The target was a bacterial winged helix-turn-helix domain-containing protein.

Target sequence, possibly one domain of the protein: MPNLVFTPVPHGTVYDAKILSFCYYQAHKVSEIAEYLGVSDSTYFRKQVLENLAENQYLERSKVLRAVYYKTNPKMVRIQ

Starting nanobody (VHH), numbered sequentially along the chain: EVQLVESGGGLVQAGGSLRLSCVASGINIEDYVMAWYRQPPGNERDWVATIFETTTNYADSVKGRFTVSRDNAKNTLYLQMNSLEPEDTATYYCWDFSNDIWGQGTLVTVSS

The predicted pose of the binder on its target:
């Protein structure tokens, strides 16, 4: 997984860097991201962590067959 | 060659306003993540604001007082600074995060 540089995330969390690296080459479902991080797929995780990153354009949100996916926006990061 | 040139700095009294400009050449700023940083005397550079497309983000210390914007036709990034405080005294830098290019800076001095 790549080591990434990005600008400060408003209301960011300790998970931000791992999420962005994990989703850089491939979009992932919320459940896959939660499993990778070892956290619960909770309302807090979805809203305060993932939606925060997407609202600030660090993640691109998409919907495929009613599942929500996130992929790192390559314009918002650089590979170190 | 990519260049970023800041202007609009100067001496202003506390409570005043200034508008900084950053004119870019060699790139279209519309396509990139752009930011303002500032370096207070004797300190490290601190993040001020970021803009990408229509998304803007601000450091807590400036939120509600500063506004980042751009004019794509003029290829210019702006920082509108209102309700200035002595703690806002710094050299302000424009940064093209995407290409990792910095301007040379413009000095803002806020007197009490």

All structures and binding effects described here were predicted by computation, and none was measured.

## Variant 1: Y32N

With Y32N in CDR1, the binder was predicted to form its complex more readily than the starting design. Neither the tyrosine nor the smaller asparagine made steady contact with the target, so the contacts did not explain the gain. The variant became the running best.

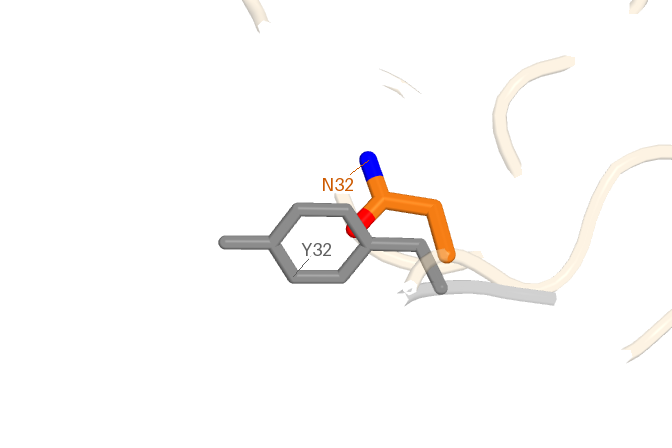
Y32N, with the old side chain gray and the new one orange; target residues, blue in close-ups, are too distant to be drawn here. In every panel, a dashed line is a polar contact in that particular model; the description keeps to bonds found in a majority of the models.

## Variant 2: F52Y+E53D+D100Q

Applied to the running best, F52Y+E53D+D100Q strongly disfavored predicted binding. In CDR2, Y52 lay against target Q57, K75 and M76 as F52 had, and residue 53 only grazed Q57 in either form. In CDR3, Q100 stayed against target R78 but lacked the aspartate's salt bridge, while a backbone hydrogen bond to R78 passed from binder F97 to S98. The lost charge pair was a plausible cause, though this variant could not separate the three changes. None was kept.

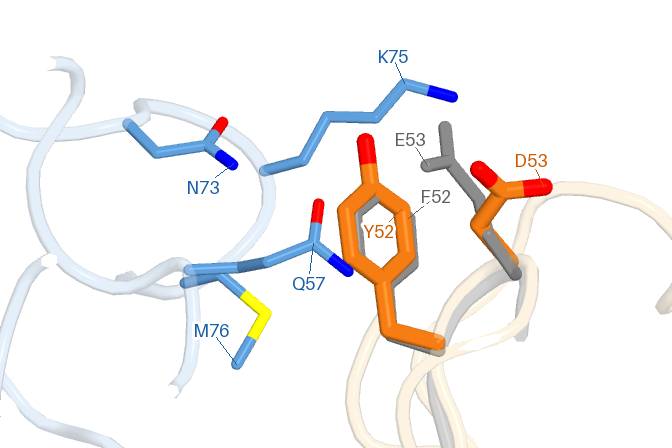
F52Y and E53D, with target Q57, N73, K75 and M76.

## Variant 3: V33N

V33N was evaluated for its effect on binding, and the computed call was very unfavorable. Both side chains at this CDR1 position rested on target M76, but a polar amide probably suited the greasy methionine less well than valine's methyl groups. A hydrogen bond gained between binder N57 and target N56 did not compensate, and V33 stayed.

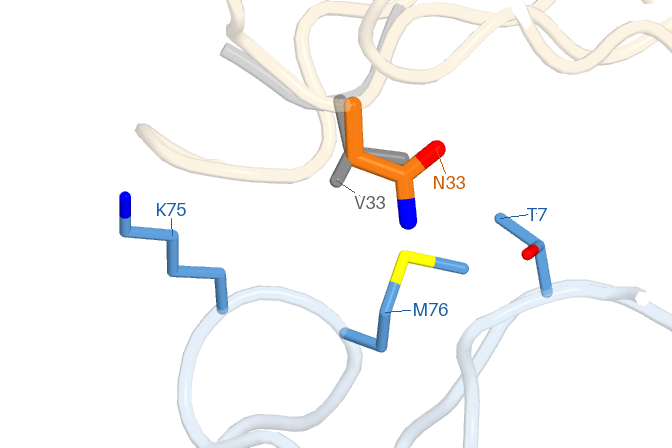
V33N, with target T7, K75 and M76.

## Variant 4: D100S

What D100S did to modelled binding was weaken it greatly. Binder D100 had lain against target R78 and formed a salt bridge with it, whereas serine offered only a hydrogen bond. This single change suggested that a neutral polar group was a poor substitute for a negative charge beside the arginine. D100 was retained.

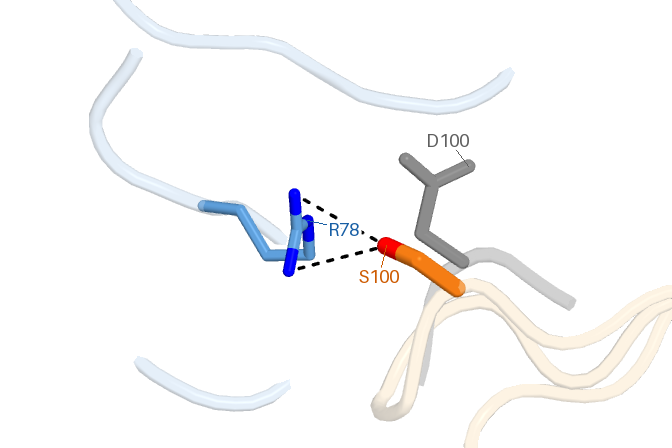
D100S, with target R78.

## Variant 5: F52Y+W95Y+S98N

Predicted binding strength for F52Y+W95Y+S98N was higher than for the running best. Y52 kept the ring's contacts with target Q57, K75 and M76 and made a backbone hydrogen bond to Q57. In CDR3, W95 had only brushed target T7 and R78, while Y95 hydrogen-bonded to R78. S98 had scarcely reached R78, while N98 settled against target K75 and hydrogen-bonded to its backbone. Binder D31 also gained a backbone hydrogen bond to K75.

The added polar contacts may have helped, but no single change could be credited. All three were carried forward.

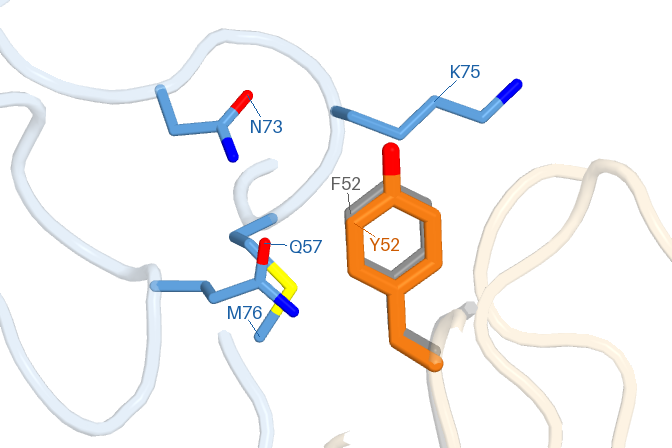
F52Y, with target Q57, N73, K75 and M76.

## Variant 6: Y52T

The computed outcome of Y52T was a much less stable complex. Threonine hydrogen-bonded to target Q57 and still touched M76, but the ring's packing against Q57 and K75 was gone. Another hydrogen bond to Q57 shifted from binder T55 to T54. The short side chain apparently could not cover the surface that the ring had spanned, and Y52 stayed.

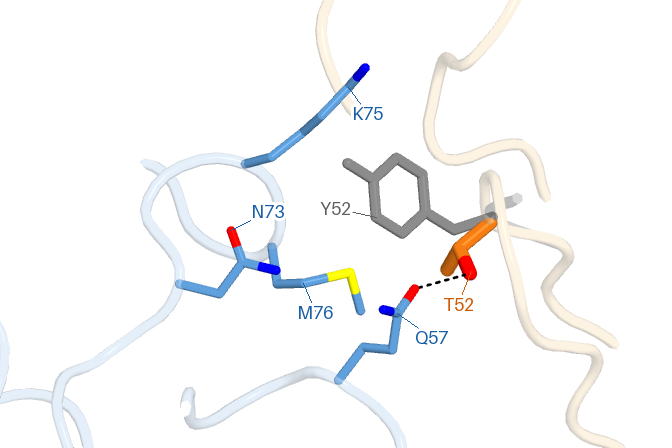
Y52T, with target Q57, N73, K75 and M76.

## Variant 7: Y52W

With Y52W, the complex was expected to form far less readily. Tryptophan still met target Q57, K75 and M76, but the backbone hydrogen bond to Q57 disappeared. An aromatic ring alone thus seemed insufficient, perhaps because the bulkier indole could not sit as a six-membered ring did. The change was dropped.

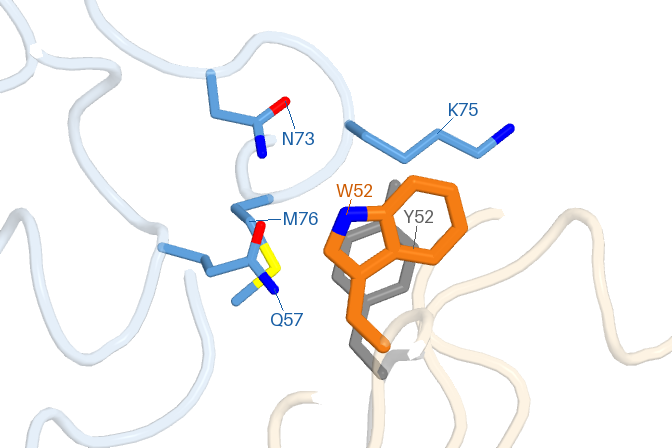
Y52W, with target Q57, N73, K75 and M76.

## Variant 8: T50Q

Applied to the running best, T50Q was roughly neutral for predicted binding. In CDR2, glutamine preserved threonine's contact with target T7 and added hydrogen bonds to target T7 and Y58. Binder E53 gained a hydrogen bond to target Q57, while Y52 lost its backbone bond to that residue. The new bonds may only have offset that loss and the cost of ordering a flexible side chain. T50 was retained.

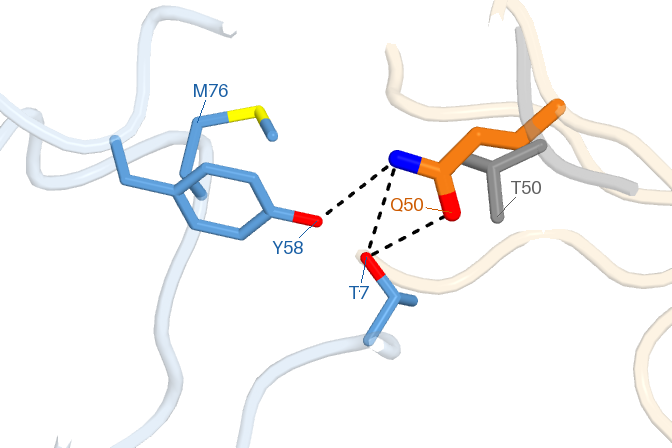
T50Q, with target T7, Y58 and M76.

## Variant 9: N57G

N57G was assessed for its effect on binding, and the prediction was favorable. Binder N57, in CDR2, had leaned on target P10 and hydrogen-bonded to target N56, whereas glycine hardly reached P10. The gains lay elsewhere in the binder: framework W47 came against P10, T50 hydrogen-bonded to target T7, and framework K63 hydrogen-bonded to target H11. Removing the side chain may have let this target loop settle closer to the nanobody. The variant became the running best.

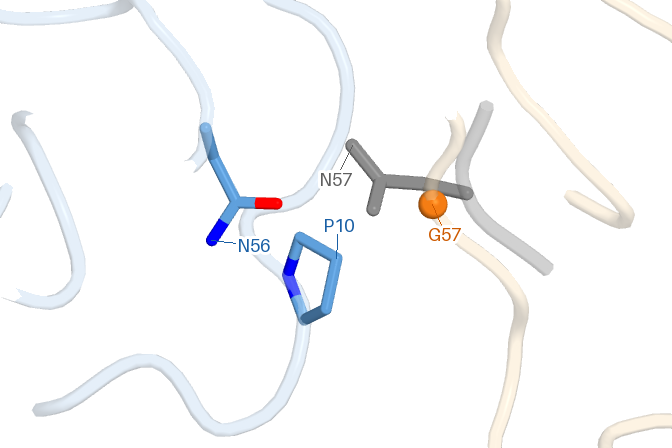
N57G, with target P10 and N56.

## Variant 10: V33I

The modelled effect of V33I on binding was to weaken it sharply. Valine had by now been touching both target K75 and M76, but isoleucine touched only M76. Hydrogen bonds from binder D31, T50 and Y95 to target K75, T7 and R78, respectively, were also lost. One extra carbon seemed enough to disturb a closely fitted site, and the change was discarded.

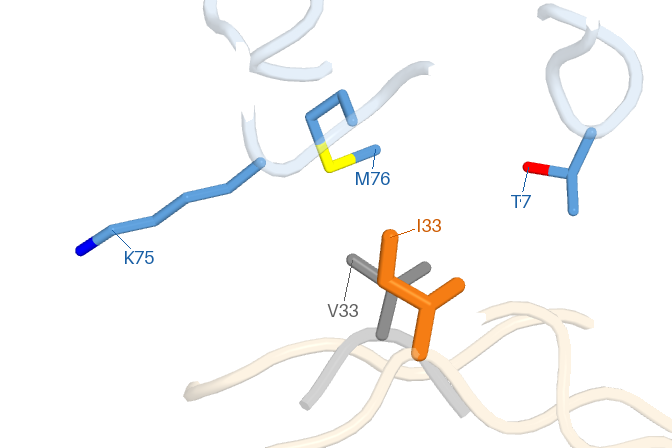
V33I, with target T7, K75 and M76.

## Variant 11: D31G+F97L+N98I

Computed binding strength for D31G+F97L+N98I was far lower than for the running best. The variant could not be placed reliably on the target, so its contacts were unknown. Beforehand, binder D31 and N98 had hydrogen-bonded to target K75, and F97 had nestled among target V5, F6, T7, M76, V77 and R78, with a backbone hydrogen bond to R78. Losing so well surrounded a ring was a likely cost, but its share was not isolated. None of the changes was kept.

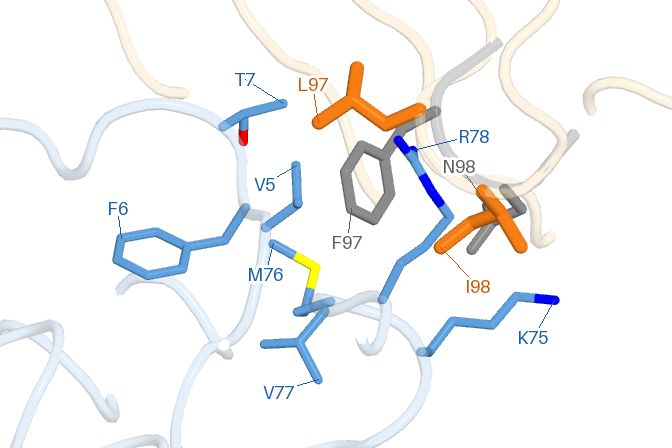
F97L and N98I, laid onto the earlier design's pose, with target V5, F6, T7, K75, M76, V77 and R78.

## Variant 12: D100G

The predicted outcome of D100G was a large destabilization of the complex. Glycine gave up both the packing and the salt bridge with target R78, leaving only a glancing contact. As with serine, the result pointed to a need for a carboxylate opposite the arginine. D100 stayed.

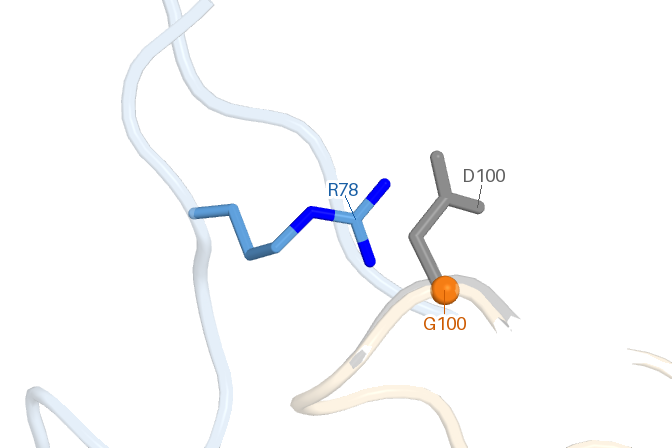
D100G, with target R78.

## Variant 13: T50L

Once the binder carried T50L, its complex was predicted to form much less readily. Leucine lay against target T7 but could not supply threonine's hydrogen bond to it. Since the longer glutamine had been tolerated, albeit before N57G, lost polarity was a likelier explanation than length alone. T50 was retained.

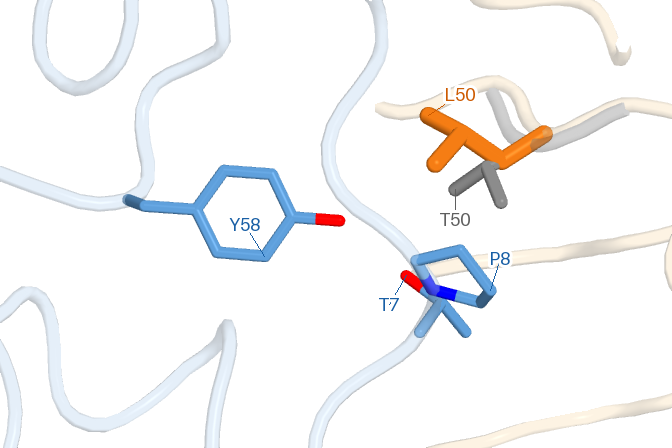
T50L, with target T7, P8 and Y58.

## Variant 14: Y52N

Made on the running best, Y52N heavily disfavored modelled binding. Asparagine kept only the contact with target M76, losing the packing against Q57 and K75 and the backbone hydrogen bond to Q57. Binder D31 and V33 also lost their contacts with K75, and T55 its hydrogen bond to Q57. Like threonine, asparagine seemed too small to replace a ring that may also have steadied its neighbors. Y52 stayed.

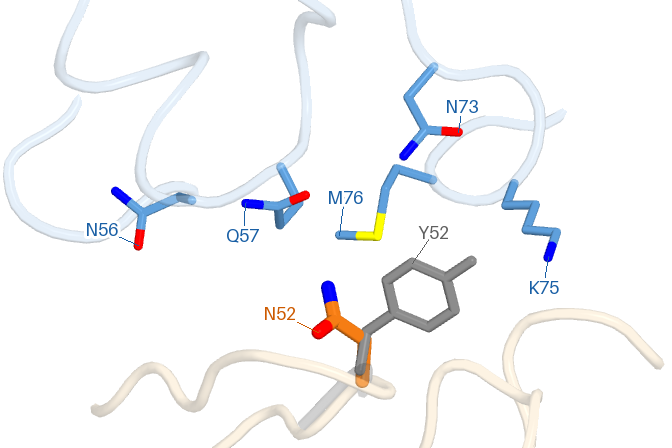
Y52N, with target N56, Q57, N73, K75 and M76.

## Variant 15: Y95L

Y95L was evaluated for its effect on binding, and the computed call was about neutral. Tyrosine's hydrogen bond to target R78 vanished, and leucine made no lasting contact with the target. That bond apparently added little, perhaps because binder F97 and D100 already engaged the arginine. The running best kept Y95.

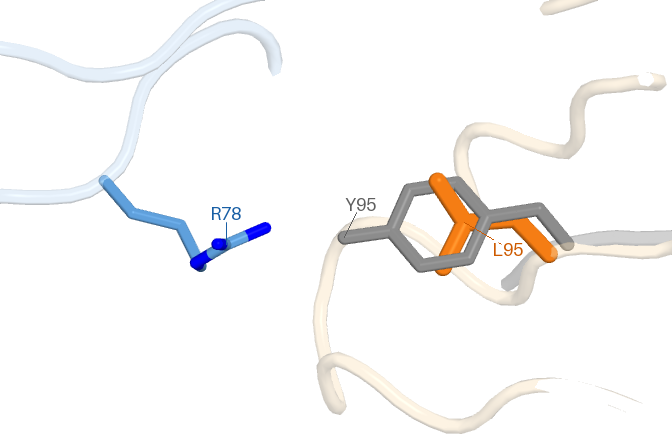
Y95L, with target R78.

## Variant 16: D31S+N32E+N98L

What D31S+N32E+N98L did to predicted binding was weaken it severely. S31 only skimmed target K75, without the backbone hydrogen bond of D31, and E32 lost even the faint contact that N32 had made there. L98 brushed target K75, V77 and R78 but lacked asparagine's packing and hydrogen bond with K75. Binder V33 also came away from K75. A loosened hold on this lysine was the probable cause, though no one change could be blamed. All three were dropped.

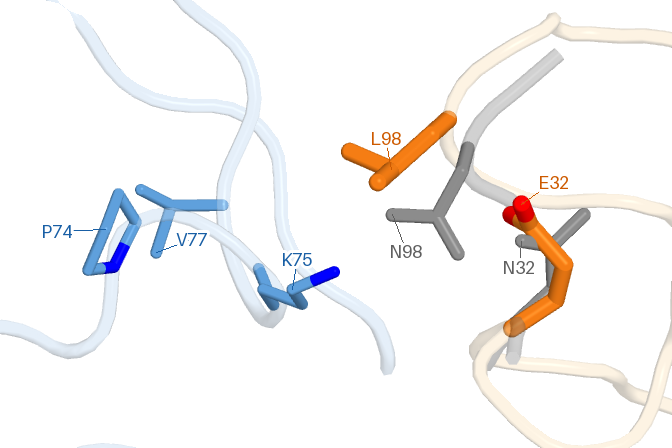
N98L and N32E, with target P74, K75 and V77.

## The overall best

Variant 9 was the best design, carrying Y32N+F52Y+N57G+W95Y+S98N. It was predicted to bind far better than the starting nanobody, and its interface was modelled with confidence.

Final sequence: EVQLVESGGGLVQAGGSLRLSCVASGINIEDNVMAWYRQPPGNERDWVATIYETTTGYADSVKGRFTVSRDNAKNTLYLQMNSLEPEDTATYYCYDFNNDIWGQGTLVTVSS

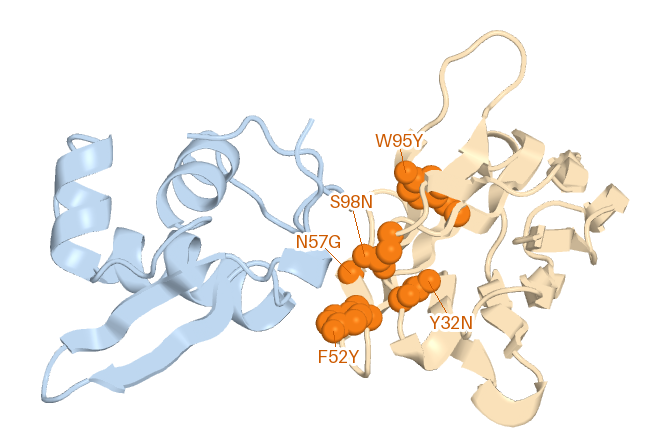
The whole final complex, with the target pale blue, the binder pale orange and the side chains that differ from the start as orange spheres.

## What this target wants from a binder

The predictions favored closely fitted packing around target M76, bordered by polar contacts. Binder position 52 did best with a six-membered aromatic ring across target Q57, K75 and M76. Tyrosine far outperformed threonine, asparagine and tryptophan, although it was never compared with phenylalanine in isolation. Position 33 favored the small, nonpolar valine. F97 had the broadest contacts, bridging target V5 to T7 and M76 to R78, but was never changed alone.

Among the polar positions, the predictions favored aspartate at 100 to pair with target R78, and a hydrogen-bonding side chain at 50, threonine or glutamine, facing target T7. Hydrogen bonds from binder D31 and N98 to target K75 accompanied the best design, though that evidence came from combined changes. Glycine was preferred at 57, possibly letting framework W47 and K63 reach target P10 and H11. Asparagine was preferred to tyrosine at 32 for no visible reason, and position 95 tolerated leucine.

The predictions argued against removing the charge at 100, shrinking or enlarging the ring system at 52, adding bulk or polarity at 33, placing a nonpolar leucine at 50, or stripping away the contacts around target K75.